# Side-chain substitutions in a minibinder against a Vagococcus universal stress protein

Target, a universal stress protein from Vagococcus: MSNSGKYSKILVGVDDSENARRAFFEAAHIAKRNNATLYIVHVVNNIMGYLTEEALSQLQEEGHELCRNLQEQVETIGLKEMIIISEVGSPKQLIAKDLPSIYEVDLLVLGATGKHRLQESVLGSLPHYATSHTDCNVLIVRR

Starting binder, 82 residues: MLRETLEYAMEEYEDGRMSRQDVIDYLEDVLADPNLLDPQERAIAEKFIAYAKNPSVTRDDIDDQFAAAIFYLRREEARRNQ

Predicted structure:
């Protein structure tokens, strides 16, 4: 009889970076091995509040499409369930704190950030922050 | 214009050549010339300055907002060229 592995609910934070893409594929494979639900999360950072409602809506639509494209790329793996979450706010607060609590996530997967954050990811300091502040296991994908 | 300004400031800040106050002073100097930035760029710069002046904001928080603002400005430039 196939049994769930260690993890039941896995959340991966994504953006349009290579590191986030690698983290997503790792999360998808872990979810398959554990027969877990995969939550794919994109957050539009509008903490400073300078985006118009139109710009914000467009960025959210683009983030949702990014998540759909990632979902399609792993469709053949045959995951039990994939859920796309698109939010506006603080990536640190939402991805490291709020969403793991709300969905009872037991593994958070994130891509590493390089020395110069602009080159790779807009998630910035989130991976480092999560290792100290998230209440579930955290996997940082470096390759 | 603001994208290039922020990219420069961010590199200087991340590498330790500009302090938080140096970034604030630099952006205020850019804003002092009424012809360098358009109104949207001025609004972004003003909000960035206000954010950086908040003593509760960490160094990492400022780095994160550099990245976010530069990403948005690059995207807007690409949209205008389509």
């Amino acid at each position: 009889m196939s049994n769930s592995g260690k993890y039941s609910k896995i959340l991966v934070g994504v953006d349009d970076s290579e590191n986030a893409r690698r983290a997503f594929f790792e999360a998808a494979h872990i979810a398959k091995r554990n027969n877990a639900t995969l939550y794919i999360v994109h957050v539009v950072n509008n903490i400073m509040g300078y985006l118009t409602e139109e710009a914000l809506s467009q960025l959210q639509e683009e983030g949702h499409e990014l998540c759909r494209n990632l979902q399609e790329q792993v469709e053949t793996i045959g995951l039990k369930e994939m859920i796309i979450i698109s939010e506006v706010g603080s990536p640190k607060q939402l991805i490291a704190k709020d969403l793991p609590s709300i969905y009872e996530v037991d593994l958070l997967v994130l891509g590493a950030t390089g020395k110069h954050r602009l080159q790779e990811s807009v998630l910035g300091s989130l991976p480092h922050y999560a290792t100290s502040h998230t209440d579930c296991n955290v996997l940082i994908v470096r390759r | 214009m603001l994208r290039e300004t922020l990219e420069y400031a961010m590199e200087e800040y991340e590498d330790g050549r500009m302090s938080r106050q140096d970034v604030i002073d630099y952006l205020e100097d850019v804003l002092a010339d009424p012809n360098l930035l358009d109104p949207q760029e001025r609004a972004i710069a003003e909000k960035f300055i206000a954010y950086a002046k908040n003593p509760s904001v960490t160094r990492d928080d400022i780095d994160d907002q550099f990245a976010a603002a530069i990403f948005y400005l690059r995207r807007e430039e690409a949209r205008r060229n389509q």

The starting binder met the target mainly through helix 4. Binder I44, K47, F48, Y51, Q65 and Y72 lay against the target loop spanning I47 to L51, and R75 reached target Q58, L59 and E62. Binder D60, D61, D63 and D64 faced target K92 and R117, while M10, I70 and F71 covered target L118 and V122.

All structures and binding outcomes here were computed, not measured. Each round modified the reference, meaning the best design up to that point.

## Round 1

E14K, D64N and A69D in the binder greatly weakened predicted binding. No reliable pose emerged. D64 had formed a salt bridge with target K92 and hydrogen bonds with target S125, so losing its charge was one plausible cause. A69D also placed a charge beside target Y50.

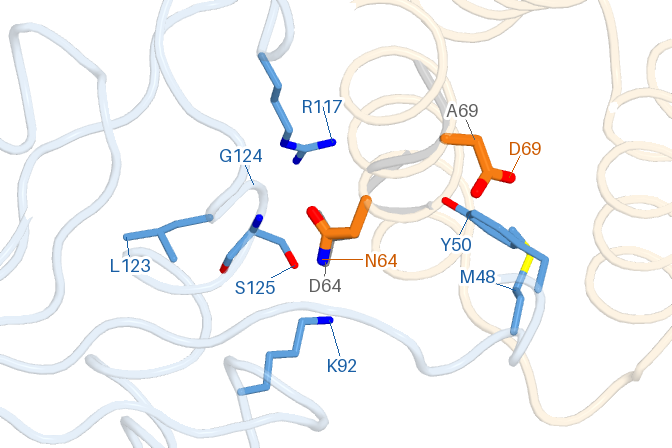
D64N and A69D, laid onto the earlier pose near target Y50, K92 and S125, with old side chains gray, new ones orange and target residues blue. Throughout, dashed lines are the polar contacts of just the one model drawn; a bond that most other predictions lack is treated as absent in the text.

## Round 2

For this binder, I70Q with R75S hindered predicted binding. The pose became uncertain. Glutamine probably suited target L118 less than isoleucine had, and serine lacked the reach and charge with which R75 had engaged target Q58, L59 and E62.

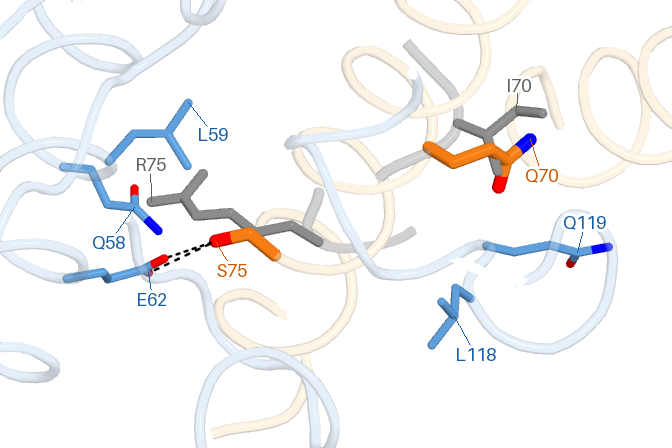
R75S and I70Q with target Q58, L59, E62 and L118.

## Round 3

Predicted binding after D60E, Q65R and Y72K deteriorated sharply. The complex could not be modelled confidently. Q65 had rested on target M48, and Y72 on target Y50, L51 and A55, largely nonpolar surfaces likely to disfavor positive charges.

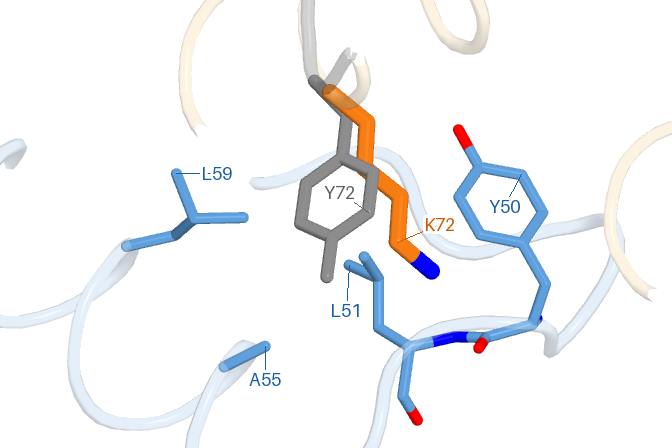
Y72K, laid onto the earlier pose beside target Y50, L51, A55 and L59.

## Round 4

D64H, I70L and F71R weakened predicted binding severely. No dependable pose remained. Histidine removed the charge paired with target K92, and arginine replaced a ring lying on target V122; either could have outweighed the conservative substitution beside target L118.

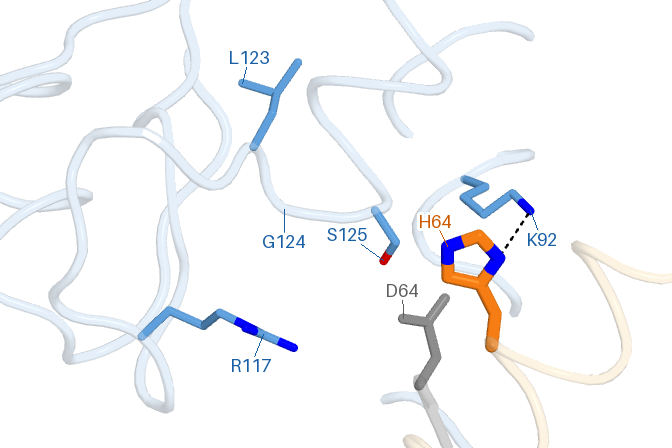
D64H with target K92, R117 and S125.

## Round 5

For this binder, F71I with Y72K greatly hindered modelled binding. The binder's placement was again uncertain. Both rings were removed, one from target V122 and one from target Y50, L51 and A55. The recurrence of Y72K cast suspicion on it without isolating it.

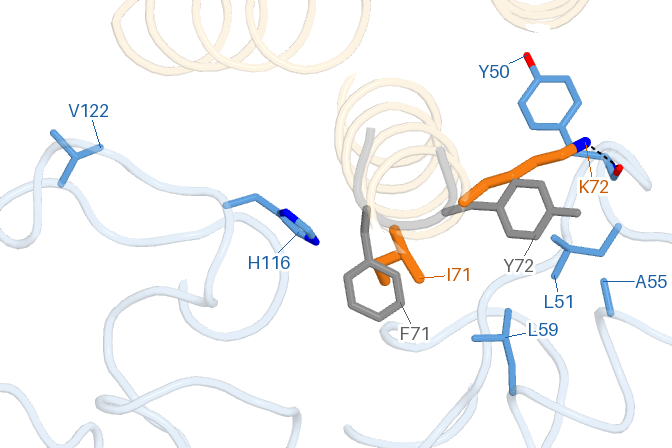
Y72K and F71I with target Y50, L51, A55 and V122.

## Round 6

Predicted binding after E46R and F71H remained comparable, and the reference was retained. Position 46 made no steady contact before or after. H71 left target V122 and only grazed target D16, suggesting that the phenylalanine's packing was dispensable.

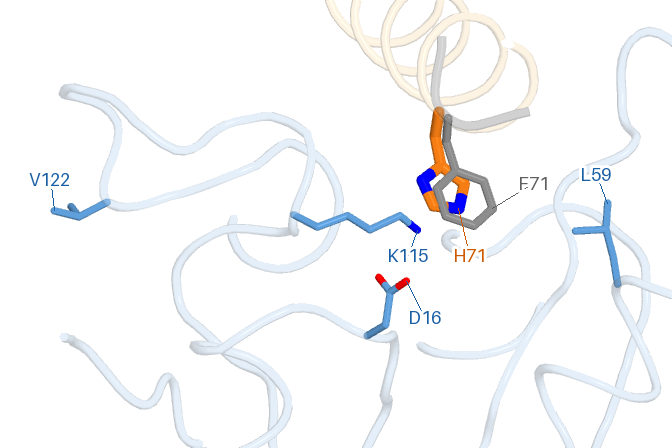
F71H with target D16 and V122.

## Round 7

E14Y and D60E left predicted binding about as it was, and neither was kept. Y14 hydrogen-bonded to the backbone of target K115. E60 stayed on target S125 but exchanged the salt bridge to target R117 for a hydrogen bond to target H128, while binder R75 lost its bond to target Q58. Gains and losses may have cancelled.

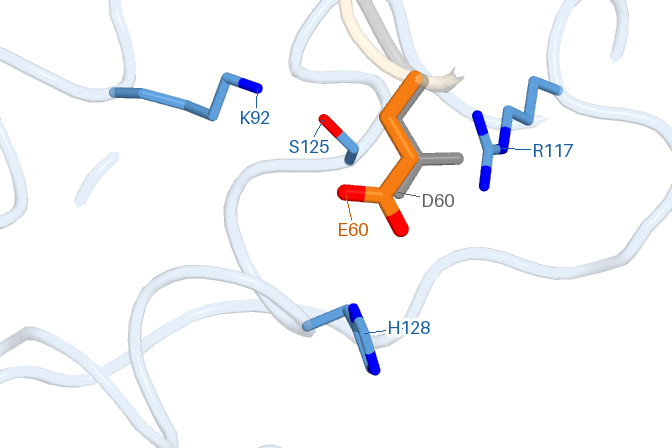
D60E with target R117, S125 and H128.

## Round 8

For this binder, Q65L with A68F hindered predicted binding. L65 stayed on target M48, and F68 packed against target N45, which alanine had scarcely reached. However, binder F48 lost target M48 and binder Y72 lost target A55, as though the bulky ring had displaced neighboring contacts.

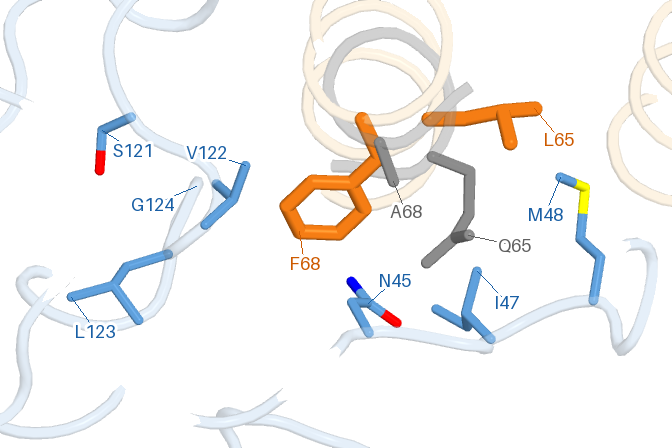
A68F and Q65L with target N45, I47 and M48.

## Round 9

Predicted binding after E14D and A68V improved, and this design became the reference. V68 packed against target N45, plausibly filling the space without a phenyl ring's crowding. D14 gave up a marginal contact with target R117, and binder R75 lost its hydrogen bond to target Q58. Valine was the likelier contributor, although it was not tested alone.

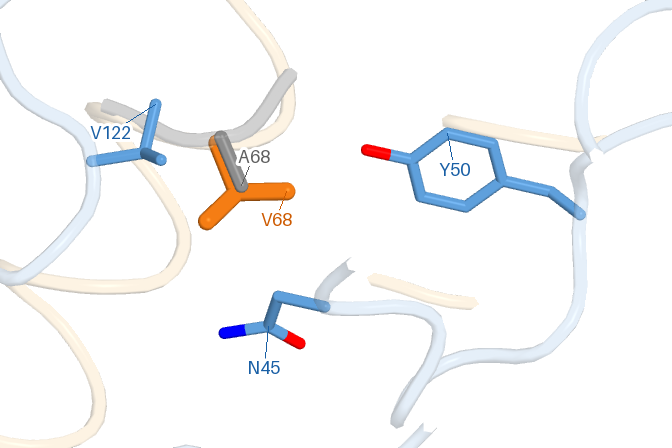
A68V with target N45, Y50 and V122.

## Round 10

Q65E and I70V weakened predicted binding. E65 gained packing and a hydrogen bond with target Y50, which binder A69 also now contacted. Yet the shorter V70 lost target L118, and binder K47 and F48 lost target M48. The forfeited packing apparently mattered more.

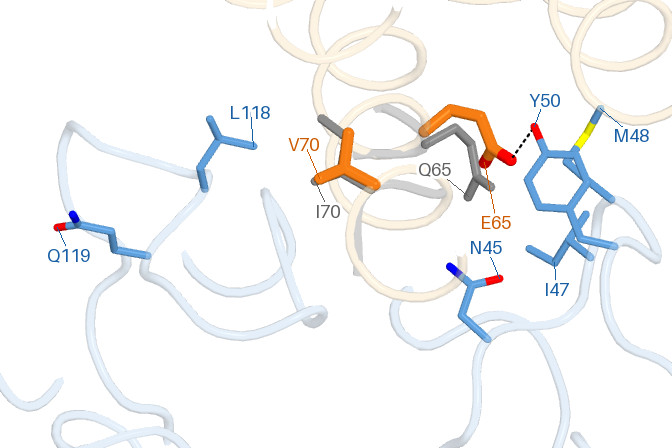
Q65E and I70V with target M48, Y50 and L118.

## Round 11

For this binder, A67N with V68A hindered computed binding. N67 reached target R117, while A68 traded packing on target N45 for a backbone hydrogen bond with target Y50. Binder M10 lost target L118, and D64 lost target G124. The result was consistent with valine being useful at 68.

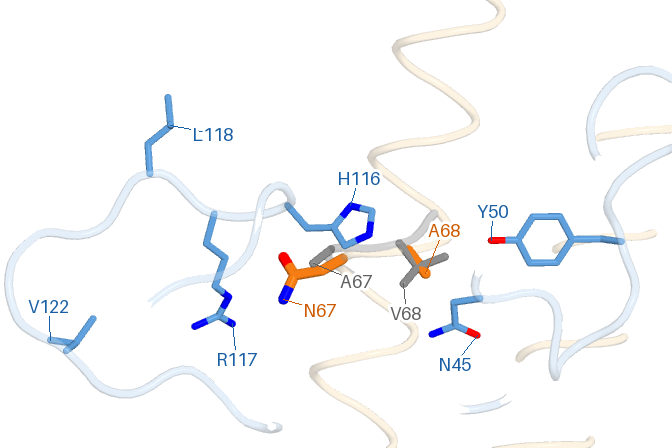
V68A and A67N with target N45, Y50 and R117.

## Round 12

Predicted binding after A67V, A69I and F71Y improved, and all three were carried forward. I69 packed on target M48 and Y50, where alanine had only brushed Y50. Y71 preserved the contact with target V122, and V67 made only glancing contacts. Binder Q65 gained target I47, and V68 gained target Y50. Fuller nonpolar coverage of this loop offered a reasonable explanation.

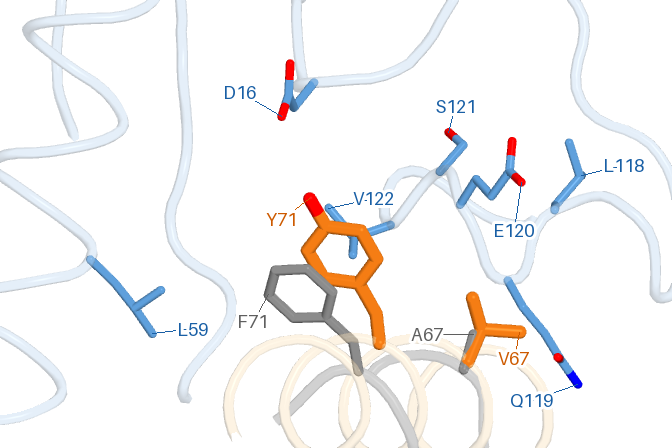
F71Y and A67V with target Q119, S121 and V122.

## Round 13

Y51F, D64H and V67Y greatly weakened predicted binding. No trustworthy pose was obtained. Phenylalanine retained the ring that had covered target I47 and M48, making the lost bonds from D64 to target K92 and S125, or crowding by Y67, more likely causes.

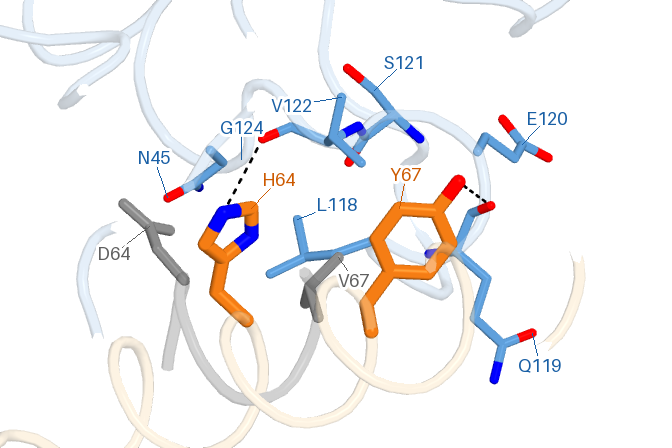
D64H and V67Y with target Q119, S121, V122 and G124.

## Round 14

For this binder, Q65V, V68S and Y72I severely hindered predicted binding. V65 kept target M48 but lost I47 and the hydrogen bond to N45. S68 replaced packing on target N45 and Y50 with a hydrogen bond to Y50, and binder Y51 lost target I47. Although I72 retained the tyrosine's partners, the smaller side chains probably fitted less closely.

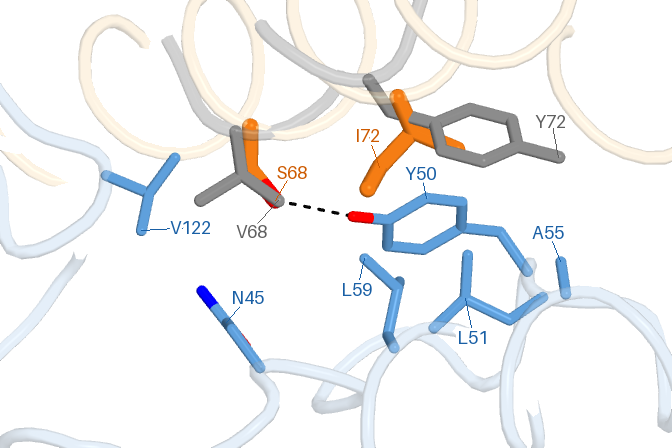
Y72I and V68S with target N45, Y50, L51 and L59.

## Round 15

Predicted binding after E11L and I70N deteriorated. Position 11 stayed clear of the target. I70 had packed on target Q119 in this reference, whereas N70 merely skimmed target L118, and binder Y72 lost target L59. Position 70 appeared to prefer nonpolar bulk.

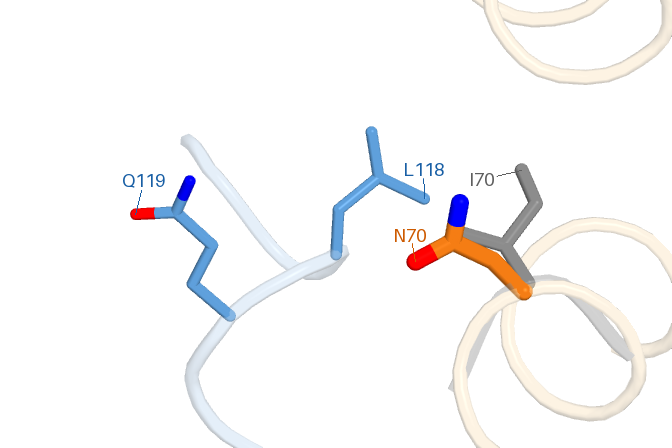
I70N with target L118 and Q119.

## Round 16

D63L and R79L strengthened predicted binding, giving a new reference. D63 had by then no steady partner, whereas L63 packed on target R117, and binder D60 regained its salt bridge to that arginine. Leucine may have steadied the arginine by supporting its aliphatic stem. L79 lost a slight contact with target Q58, leaving its contribution unclear.

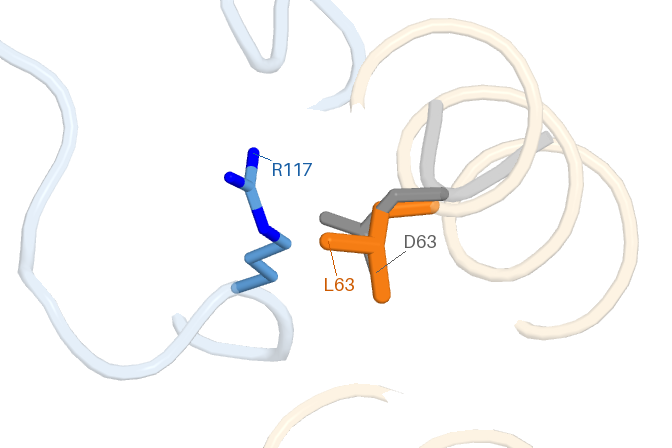
D63L with target R117.

## Round 17

For this binder, K47S, D64K and Y72R greatly hindered predicted binding. The pose changed. S47 and R72 had no steady contacts, and K64 lay on target Y50. D64 had bridged target K92 and R117, so charge reversal probably made the original placement repulsive.

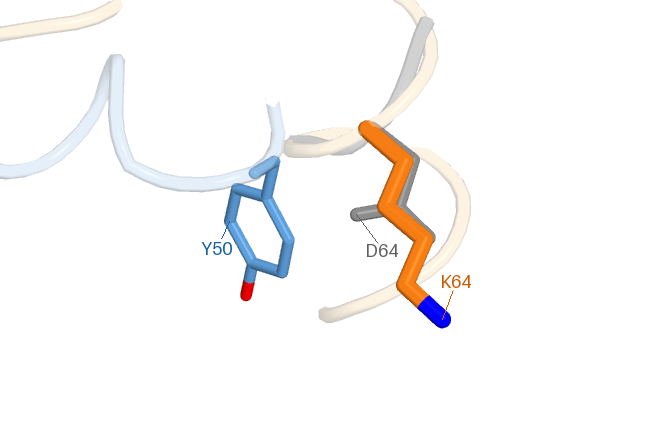
D64K with target Y50, the old binder laid onto the new pose.

## Round 18

Predicted binding after D64N and Y72N deteriorated sharply. N64 only grazed target K92, G124 and S125, suggesting that aspartate's shape was insufficient without its charge. N72 hydrogen-bonded to target Y50 but lost the ring's packing on Y50, L51, A55 and L59. Binder D60 and Y51 also lost contacts.

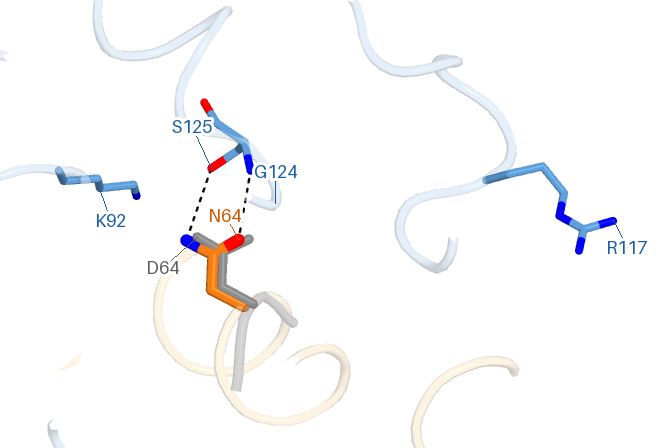
D64N with target K92, R117, G124 and S125.

## Round 19

M10W, D64Q and Y72L greatly weakened predicted binding. The pose could not be resolved with confidence. Tryptophan added bulk beside target L118, glutamine removed the charge between target K92 and R117, and leucine replaced the ring on target Y50. Their separate effects remained unknown.

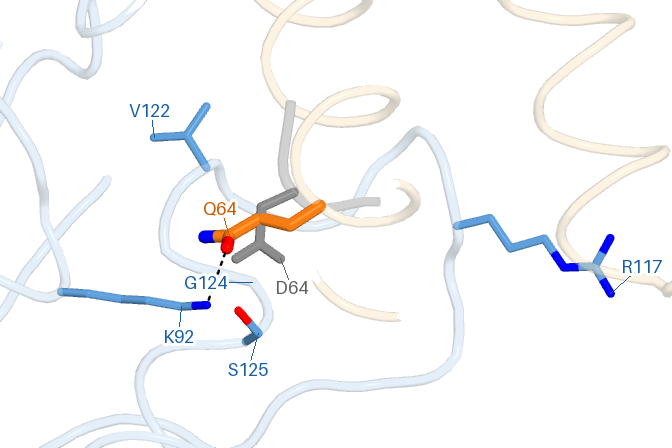
D64Q with target K92, R117 and S125.

## The resulting design and the target's preferences

The best design came from round 16 and carried E14D, D63L, A67V, A68V, A69I, F71Y and R79L. Its interface was modelled confidently, and its predicted binding was far better than that of the starting binder.

Final sequence: MLRETLEYAMEEYDDGRMSRQDVIDYLEDVLADPNLLDPQERAIAEKFIAYAKNPSVTRDDILDQFVVIIYYLRREEALRNQ

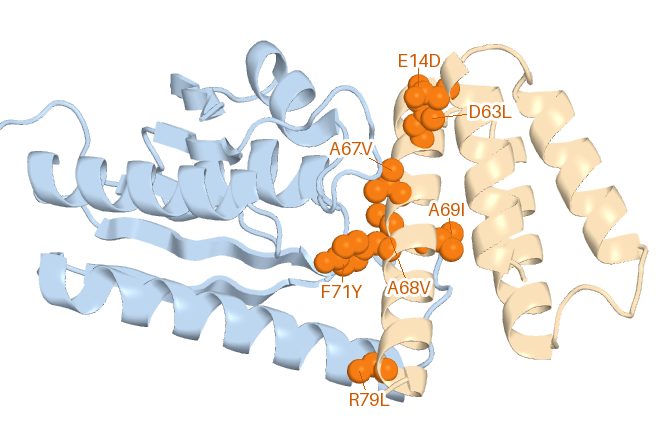
The final complex, with the target pale blue, the binder pale orange and side chains differing from the start as orange spheres.

The predictions favored aspartate at binder position 64, pairing with target K92 and R117 and hydrogen-bonding to S125, and tyrosine at 72, covering target Y50, L51, A55 and L59. Every variant replacing either fared far worse, although each carried other substitutions too. Binder D60, D61 and R75 supplied further salt bridges, to target R117, K92 and E62 respectively.

Around these anchors, the predictions favored medium-sized nonpolar side chains: binder V68 on target N45 and Y50, I69 on M48 and Y50, I70 on L118, and L63 and V67 on R117. Glutamine at 65 combined a hydrogen bond to target N45 with packing on I47 and M48, while 71 accepted phenylalanine, tyrosine or histidine. The predictions argued against neutral or positive residues at 64, loss of the ring at 72, shorter or polar residues at 70, very small or very large ones at 68, and trading packing around target M48 and Y50 for an isolated hydrogen bond.